Researcher: The target is the LexA repressor from Bacillota: MRIEDYIREYRAAKQLTQQEVADACGLSKGYISMLENGRNPKTGQPIVPSLTSLKQIAAGTGIDLNDLLAAIDGDQEVSLEDSRMNDILSLPGIEPPPRWVKKPLLGSIACGVPILAQENIEDYILVPENIHCDFLLRCKGDSMINARILDGDIVMIRHQEDVENGEIAAVRIDGEVTLKRVYKHPGMVQLMPENPVYPPMIYNNGNCSEISIVGKAIAFLSLVR

The starting minibinder is: MSKRYRPTKRVKIKEESNPGFFVANGALLVQNAPPELLDAIREILKRFESDGDIDRHLLEHEIIGKDGRRRRAREEIIVFEEDGNLWAVIRRI

Folding the sequences together gives this model.
């Protein structure tokens, strides 16, 4: 059988949309649609699935890859090479993709305990190893939108007790952690949200609040689509 | 490689920066990017059509150092889909 027949039969048997199959395989709906149609709708050229996409389809549809390959054997051309990534990585000035490592995502930073104490850790998230961060925070709300850090973004923090003026820091205020730009002046610290809807916060020797810088924001991950 | 070429986009940046970007599996990693440059990157990614072609974009931005000196930086952003996954890579030129 051909890959388009496999996908159609699977969708019919499970009563799934193209989008639901795409989600299960970790592929775009447009790609699933092109595989089912056998042609790129814009160019009219036949679609030849790669071994990589067949691995994703087998995993997403709950079949062993060798069984999928046996089912399409003799009827379906499969690409073993011609990755666009390989062509692009050969260009001058392109660095290889980094390895990914787990870093702790913190839900809180309790006073009087180490930052990486188990009670503070909510999850572990993969980040590129060449970003030398110590922990992660999720941006909550819209207070950093002018820095283009959005609600739900994962912010990479390097642990340090101070930052330079104008840098974005993770700041603990009375047991809660937030992201702010930090400006230090004689006798005072000014914490600036990156959204004019919210006022600056000003702290000096007369304030009762406990404030500490727990790290510098050095990078973030944002969903594209 | 694709021969589709997009117009140059110019961005002014008041401070020297060394931005880093890449897109892997629908997530954009951002390191040290001025807001204007990030806005340009997001617009490029938003307008990408997953029709099997490779989009190449030239970005030029002017960096104004702390000493008031100006220099130009140029980057090529290459956006593509491979096996249903969105990718973008950036190279300084």
């Amino acid at each position: 059988m051909r890959i388009e027949d496999y996908i159609r039969e699977y969708r019919a048997a499970k009563q799934l949309t193209q989008q639901e199959v795409a989600d299960a395989c970790g592929l775009s709906k447009g790609y699933i649609s092109m595989l089912e149609n056998g042609r790129n709708p814009k160019t009219g050229q036949p679609i030849v699935p790669s071994l990589t996409s067949l691995k994703q389809i087998a995993a997403g549809t709950g079949i062993d890859l060798n069984d999928l390959l046996a089912a399409i054997d003799g009827d379906q051309e499969v690409s073993l090479e011609d990755s666009r990534m390989n062509d692009i990585l050969s260009l001058p000035g392109i660095e290889p993709p980094p390895r990914w490592v787990k870093k702790p995502l913190l839900g809180s930073i309790a006073c009087g305990v180490p930052i990486l104490a188990q009670e503070n850790i909510e999850d572990y998230i993969l980040v590129p190893e060449n970003i030398h961060c110590d922990f992660l925070l999720r941006c909550k709300g819209d207070s950093m939108i002018n820095a283009r850090i959005l609600d739900g973004d994962i912010v990479m923090i390097r642990h340090q007790e101070d930052v330079e003026n104008g840098e974005i820091a993770a700041v603990r205020i009375d047991g809660e952690v937030t992201l702010k730009r930090v400006y230090k002046h004689p006798g005072m610290v000014q914490l600036m949200p990156e959204n004019p809807v919210y006022p600056p916060m000003i702290y000096n020797n007369g304030n009762c609040s406990e404030i500490s810088i727990v790290g510098k924001a050095i990078a973030f991950l944002s969903l594209v689509r | 490689m694709s021969k589709r070429y997009r117009p140059t986009k110019r961005v002014k940046i008041k401070e020297e920066s060394n931005p880093g970007f890449f897109v892997a599996n629908g997530a954009l990693l951002v390191q040290n990017a001025p807001p204007e440059l990030l806005d340009a990157i997001r617009e490029i990614l938003k307008r990408f059509e997953s029709d099997g072609d490779i989009d190449r974009h030239l970005l030029e931005h002017e960096i104004i150092g702390k000493d008031g000196r100006r220099r130009r930086a140029r980057e090529e952003i290459i956006v593509f889909e491979e096996d249903g996954n969105l990718w973008a890579v950036i190279r300084r030129i």

Modeller: All structures and outcomes here are computed predictions, with nothing measured in a lab.

Researcher: What does R42K, in the binder's helix, do?

Modeller: It scores below the starting design, which remains the template. Binder R42 hydrogen-bonds to the backbone of target R148 and to target S222, and lies against target L150. With lysine, the binder cannot be placed reliably. The positive charge is kept, so the loss probably reflects arginine's longer reach and its ability to donate hydrogen bonds in several directions.

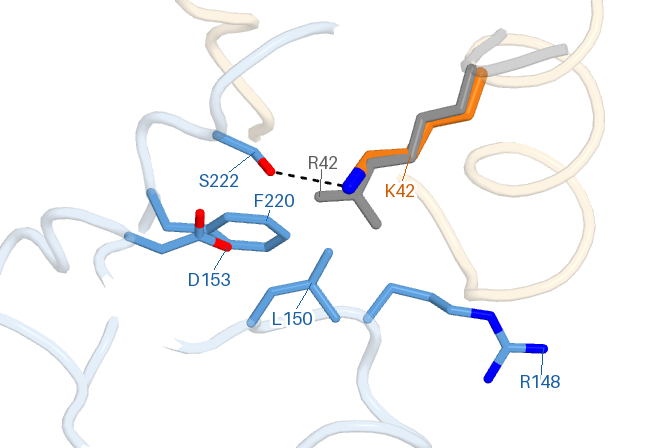
R42K with target R148, L150 and S222, showing the old side chain in gray, the new one in orange and target residues in blue. Here and below, any dashes link polar atoms that lie close in one sampled model; the text goes by what most predictions agree on, which may be fewer bonds.

Researcher: And P35D, in the same helix?

Modeller: That candidate is predicted to bind far more weakly. Binder P35 rests against target R148, whereas aspartate leaves the binding arrangement uncertain. An acid near an arginine looks attractive, but proline's compact, rigid ring may matter more here than a possible charge pair.

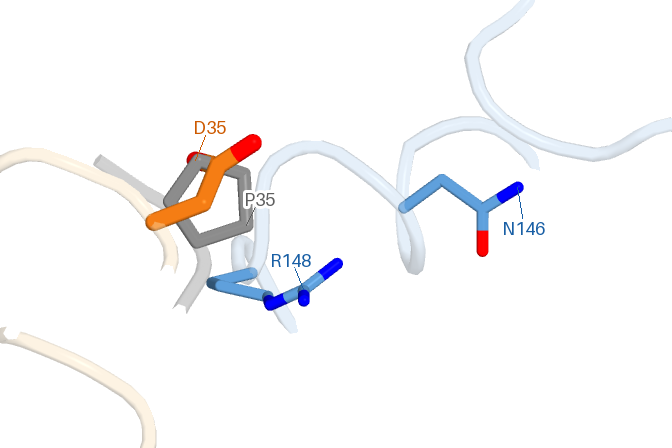
P35D beside target N146 and R148.

Researcher: How does D51N fare, in a binder loop?

Modeller: It scores about level with the template and is not kept. Binder D51 touches target K42 and forms a salt bridge with it, while neutral asparagine finds no lasting partner. Binder E82 also stops leaning on target R84. The salt bridge seems to contribute little, as is common when water competes for the charges.

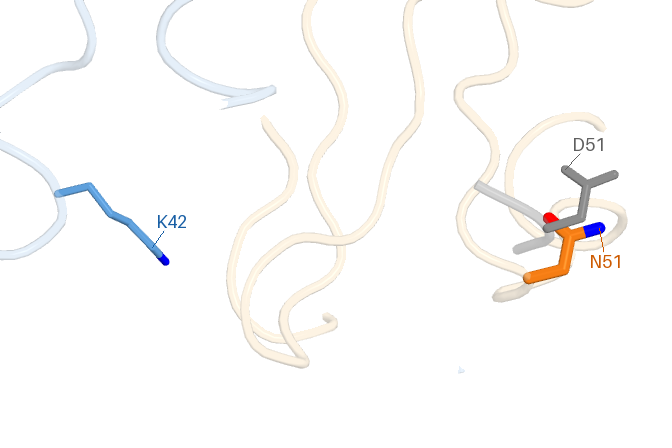
D51N beside target K42.

Researcher: What about D51E, which keeps the charge?

Modeller: Predicted binding is essentially unchanged, and the template keeps D51. The longer glutamate does not maintain the bridge to target K42 or settle against anything else. Two substitutions thus give up that pairing at no clear cost, which suggests it is dispensable.

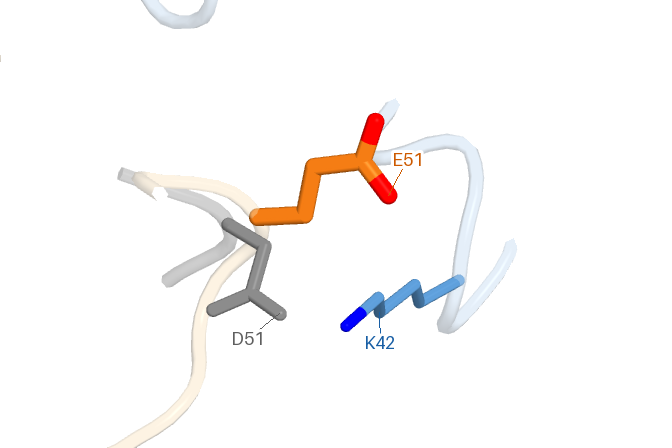
D51E beside target K42.

Researcher: Back in the helix, what happens with R42T?

Modeller: It scores far below the template. Threonine is probably too short to span target R148, L150 and S222 as arginine does, and its branching next to the backbone is unfavorable in a helix. No dependable complex emerges, so its own contacts are unknown.

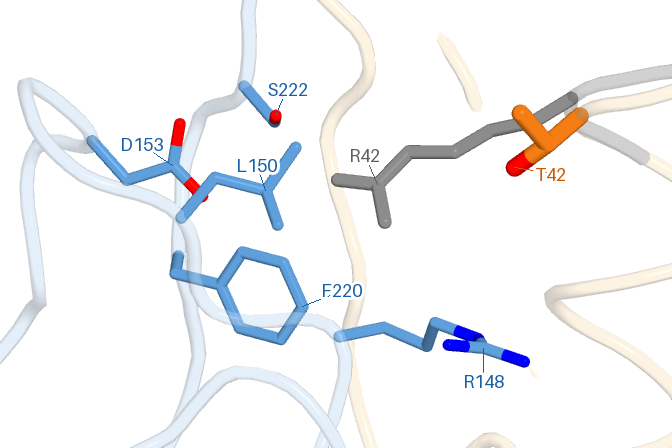
R42T with target R148, L150, D153 and S222.

Researcher: What is the effect of L28V, in the binder's fourth strand?

Modeller: The candidate is expected to bind more weakly. Binder L28 makes a backbone hydrogen bond with the backbone of target S222, as paired strands do, and with valine the docking becomes uncertain. Valine can offer the same backbone bond and usually suits strands, so that contact does not explain the drop.

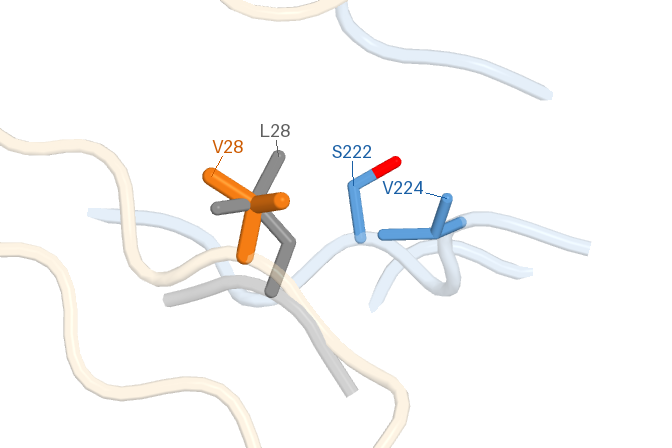
L28V near target S222 and V224.

Researcher: And L38I, in the helix?

Modeller: It scores above the template and takes its place. Like leucine, isoleucine sits against target R148 and F220, while binder E82 loses its packing against target R84. The partners at position 38 are unchanged, so the contacts give no clear reason for the gain. The shifted branch may simply fit the aromatic ring and the arginine's hydrocarbon stem better.

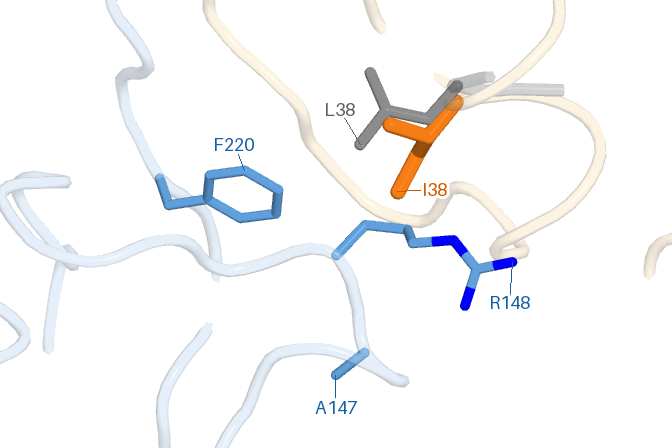
L38I among target A147, R148 and F220.

Researcher: With I38 in place, how does R42L do?

Modeller: Much weaker binding is predicted. In this template, binder R42 lies against target R148 and L150 and still hydrogen-bonds to the R148 backbone and S222. Leucine's side chain cannot make those bonds, and the candidate has no trustworthy placement. Together with lysine and threonine, it suggests that neither charge nor hydrophobic bulk replaces arginine's long, polar reach.

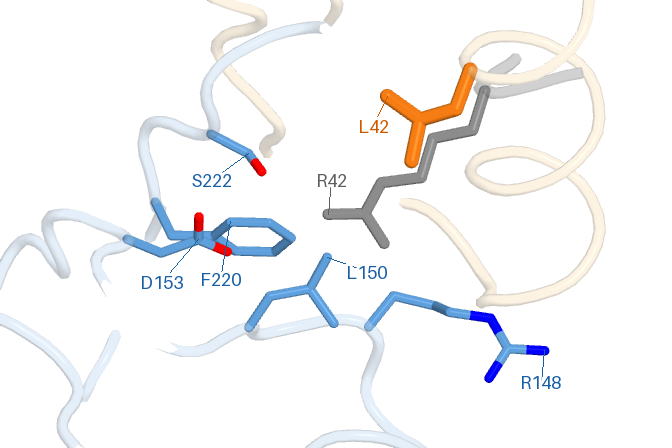
R42L with target R148, L150, D153 and S222.

Researcher: What about L86I, in the binder's seventh strand?

Modeller: It scores much the same as the template, so L86 stays. Leucine touches target V224, while isoleucine makes no consistent contact with the target. That small hydrophobic contact appears to carry little weight.

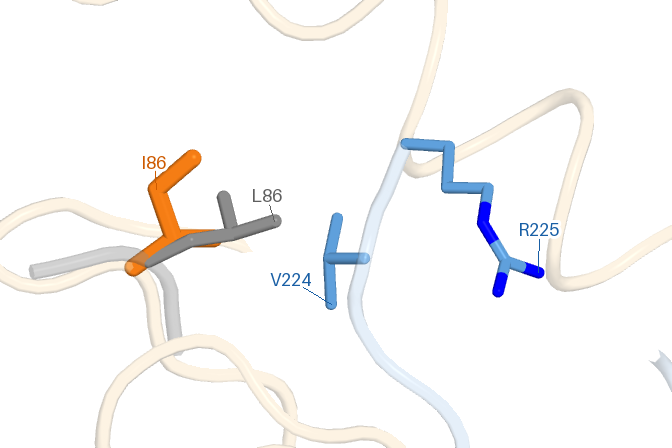
L86I near target V224 and R225.

Researcher: How does L29M, in the fourth strand, compare?

Modeller: This candidate is predicted to bind more tightly, and the template now carries L29M/L38I. Binder L29 meets a hydrophobic patch made of target P128, I131, M156 and L221. Methionine contacts only P128 and I131 in this candidate, so added contacts cannot account for the result. Its flexible, unbranched chain may settle on the patch with less strain.

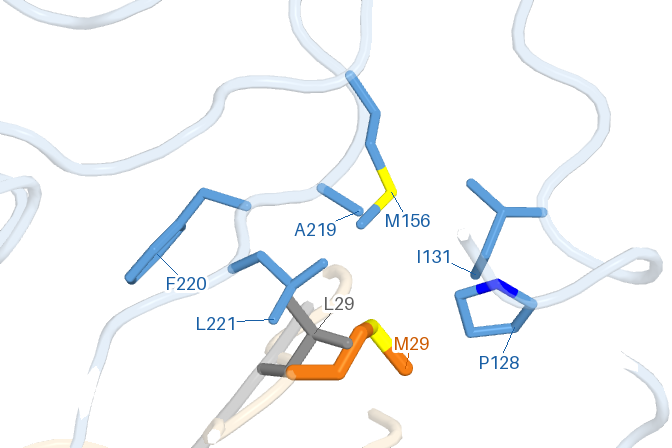
L29M among target P128, I131, M156 and L221.

Researcher: What does P35W do in the helix?

Modeller: It scores far below the template. Proline's small ring, which sits on target R148, gives way to a large aromatic one, and no convincing bound arrangement remains. Since both an acid and a bulky aromatic fare badly, the position may depend on proline's size or on the way it constrains the backbone.

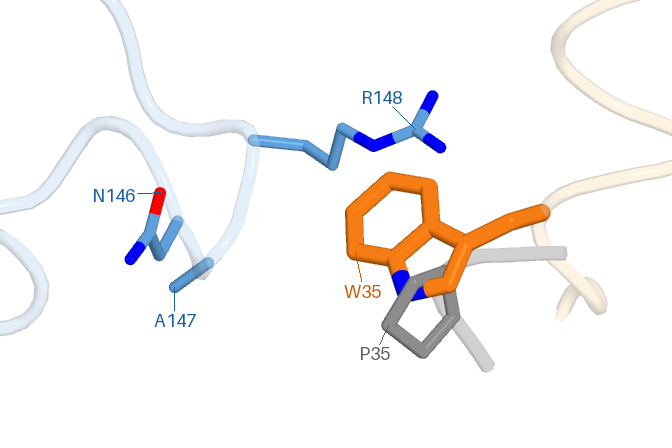
P35W beside target N146, A147 and R148.

Researcher: And the loop substitution G52Y?

Modeller: That one is modelled as binding far more weakly. The backbone of binder G52 hydrogen-bonds to target R84, but with tyrosine the binder's position is unresolved. Glycine can adopt backbone angles that other residues resist, so tyrosine may distort the loop or crowd the target. The tolerance at binder position 51 does not carry over to this neighboring change.

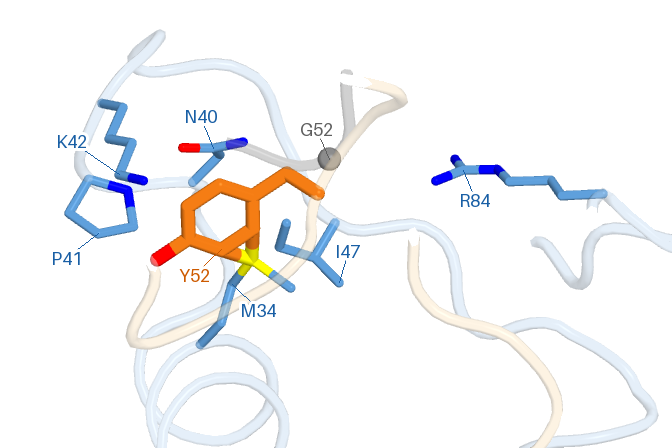
G52Y with target M34, K42, I47 and R84.

Researcher: What comes of L45Y, in the helix?

Modeller: Its score falls far below the template's. Binder L45 makes a hydrophobic contact with target V224, and the tyrosine version gives no reliable complex to inspect. A larger, rigid ring with a hydroxyl may fit poorly there, or may disturb how the helix sits on the rest of the binder.

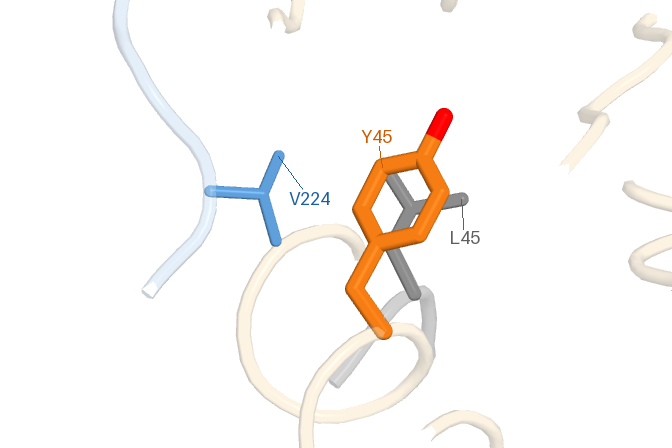
L45Y beside target V224.

Researcher: How about Q31L, in the fourth strand?

Modeller: It is predicted to bind much more weakly. Binder Q31 lies against target I131 and A219, and leucine keeps only A219. Elsewhere, binder F22 loses its packing with target P98 and binder R91 its packing with target G93, although binder V89 gains target I88. These scattered changes suggest that the shorter, branched side chain shifts how the binder sits. Hydrophobic neighbors do not necessarily call for a more hydrophobic residue.

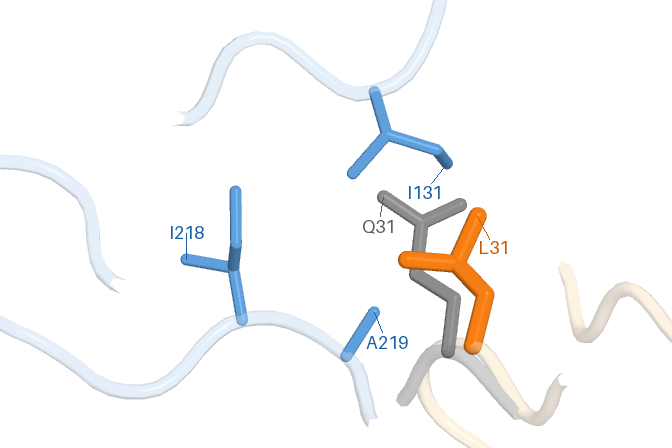
Q31L among target I131, I218 and A219.

Researcher: And R92K, in the seventh strand?

Modeller: It scores above the template and is carried forward. Lysine keeps arginine's backbone hydrogen bond with target G93 and its salt bridge with target E95, and also rests against E95. Further away, binder N25, A27 and L28 gain packing against target N40, P41 and S222, respectively. Binder A24 and L45 come away from target W100 and V224, and the backbone of binder E81 loses its hydrogen bond to target R84. The smaller charged group may allow a closer fit at E95, though the gain could also come from the wider readjustment.

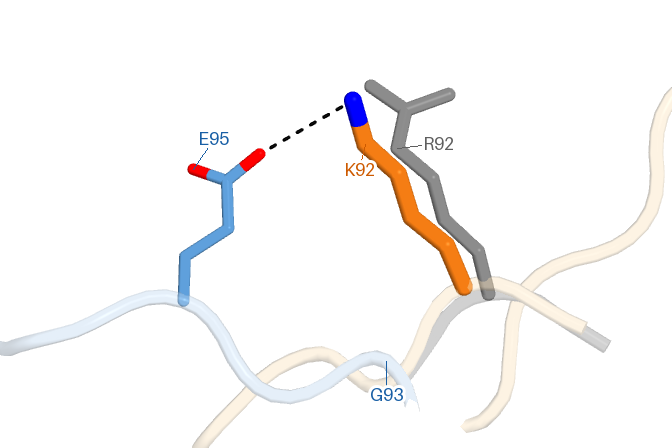
R92K beside target G93 and E95.

Researcher: Which design comes out best overall?

Modeller: The one carrying L29M/L38I/R92K, which scores far above the start and has a confidently predicted interface. Its sequence is: MSKRYRPTKRVKIKEESNPGFFVANGALMVQNAPPELIDAIREILKRFESDGDIDRHLLEHEIIGKDGRRRRAREEIIVFEEDGNLWAVIRKI

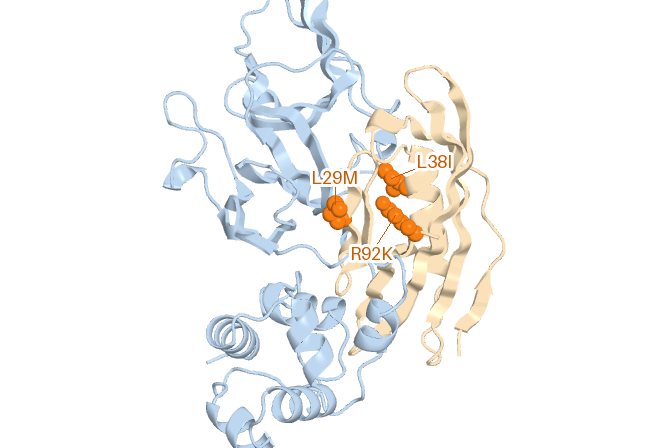
The whole complex, with the target in pale blue, the binder in pale orange and the L29M/L38I/R92K side chains as orange spheres.

Researcher: So what does this target want from a binder?

Modeller: The predictions favor backbone pairing of binder G26, L28 and V30 with target V224, S222 and F220. Along that stretch, they prefer leucine to valine at 28, flexible methionine at 29 and glutamine to leucine at 31. In the best design, M29 reaches target L221 as well as P128 and I131.

In the binder's helix, they favor proline at 35 and isoleucine at 38 against target R148, and arginine at 42, which in the best design adds a salt bridge with target D153 to its hydrogen bonds. At binder position 92, facing target E95, lysine is preferred, so the choice between the two basic residues depends on the site. Binder F22 and F80 supply aromatic packing around target W100 and M85, respectively, and binder D39 pairs with target R148, though no candidate tests these.

The binder's salt bridge at 51 and its hydrophobic contact at 86 look optional. The predictions argue against tyrosine at 45 or 52, where leucine and glycine do far better, against aspartate or tryptophan at 35, and against trading R42 for a side chain with less reach and fewer hydrogen bonds to offer.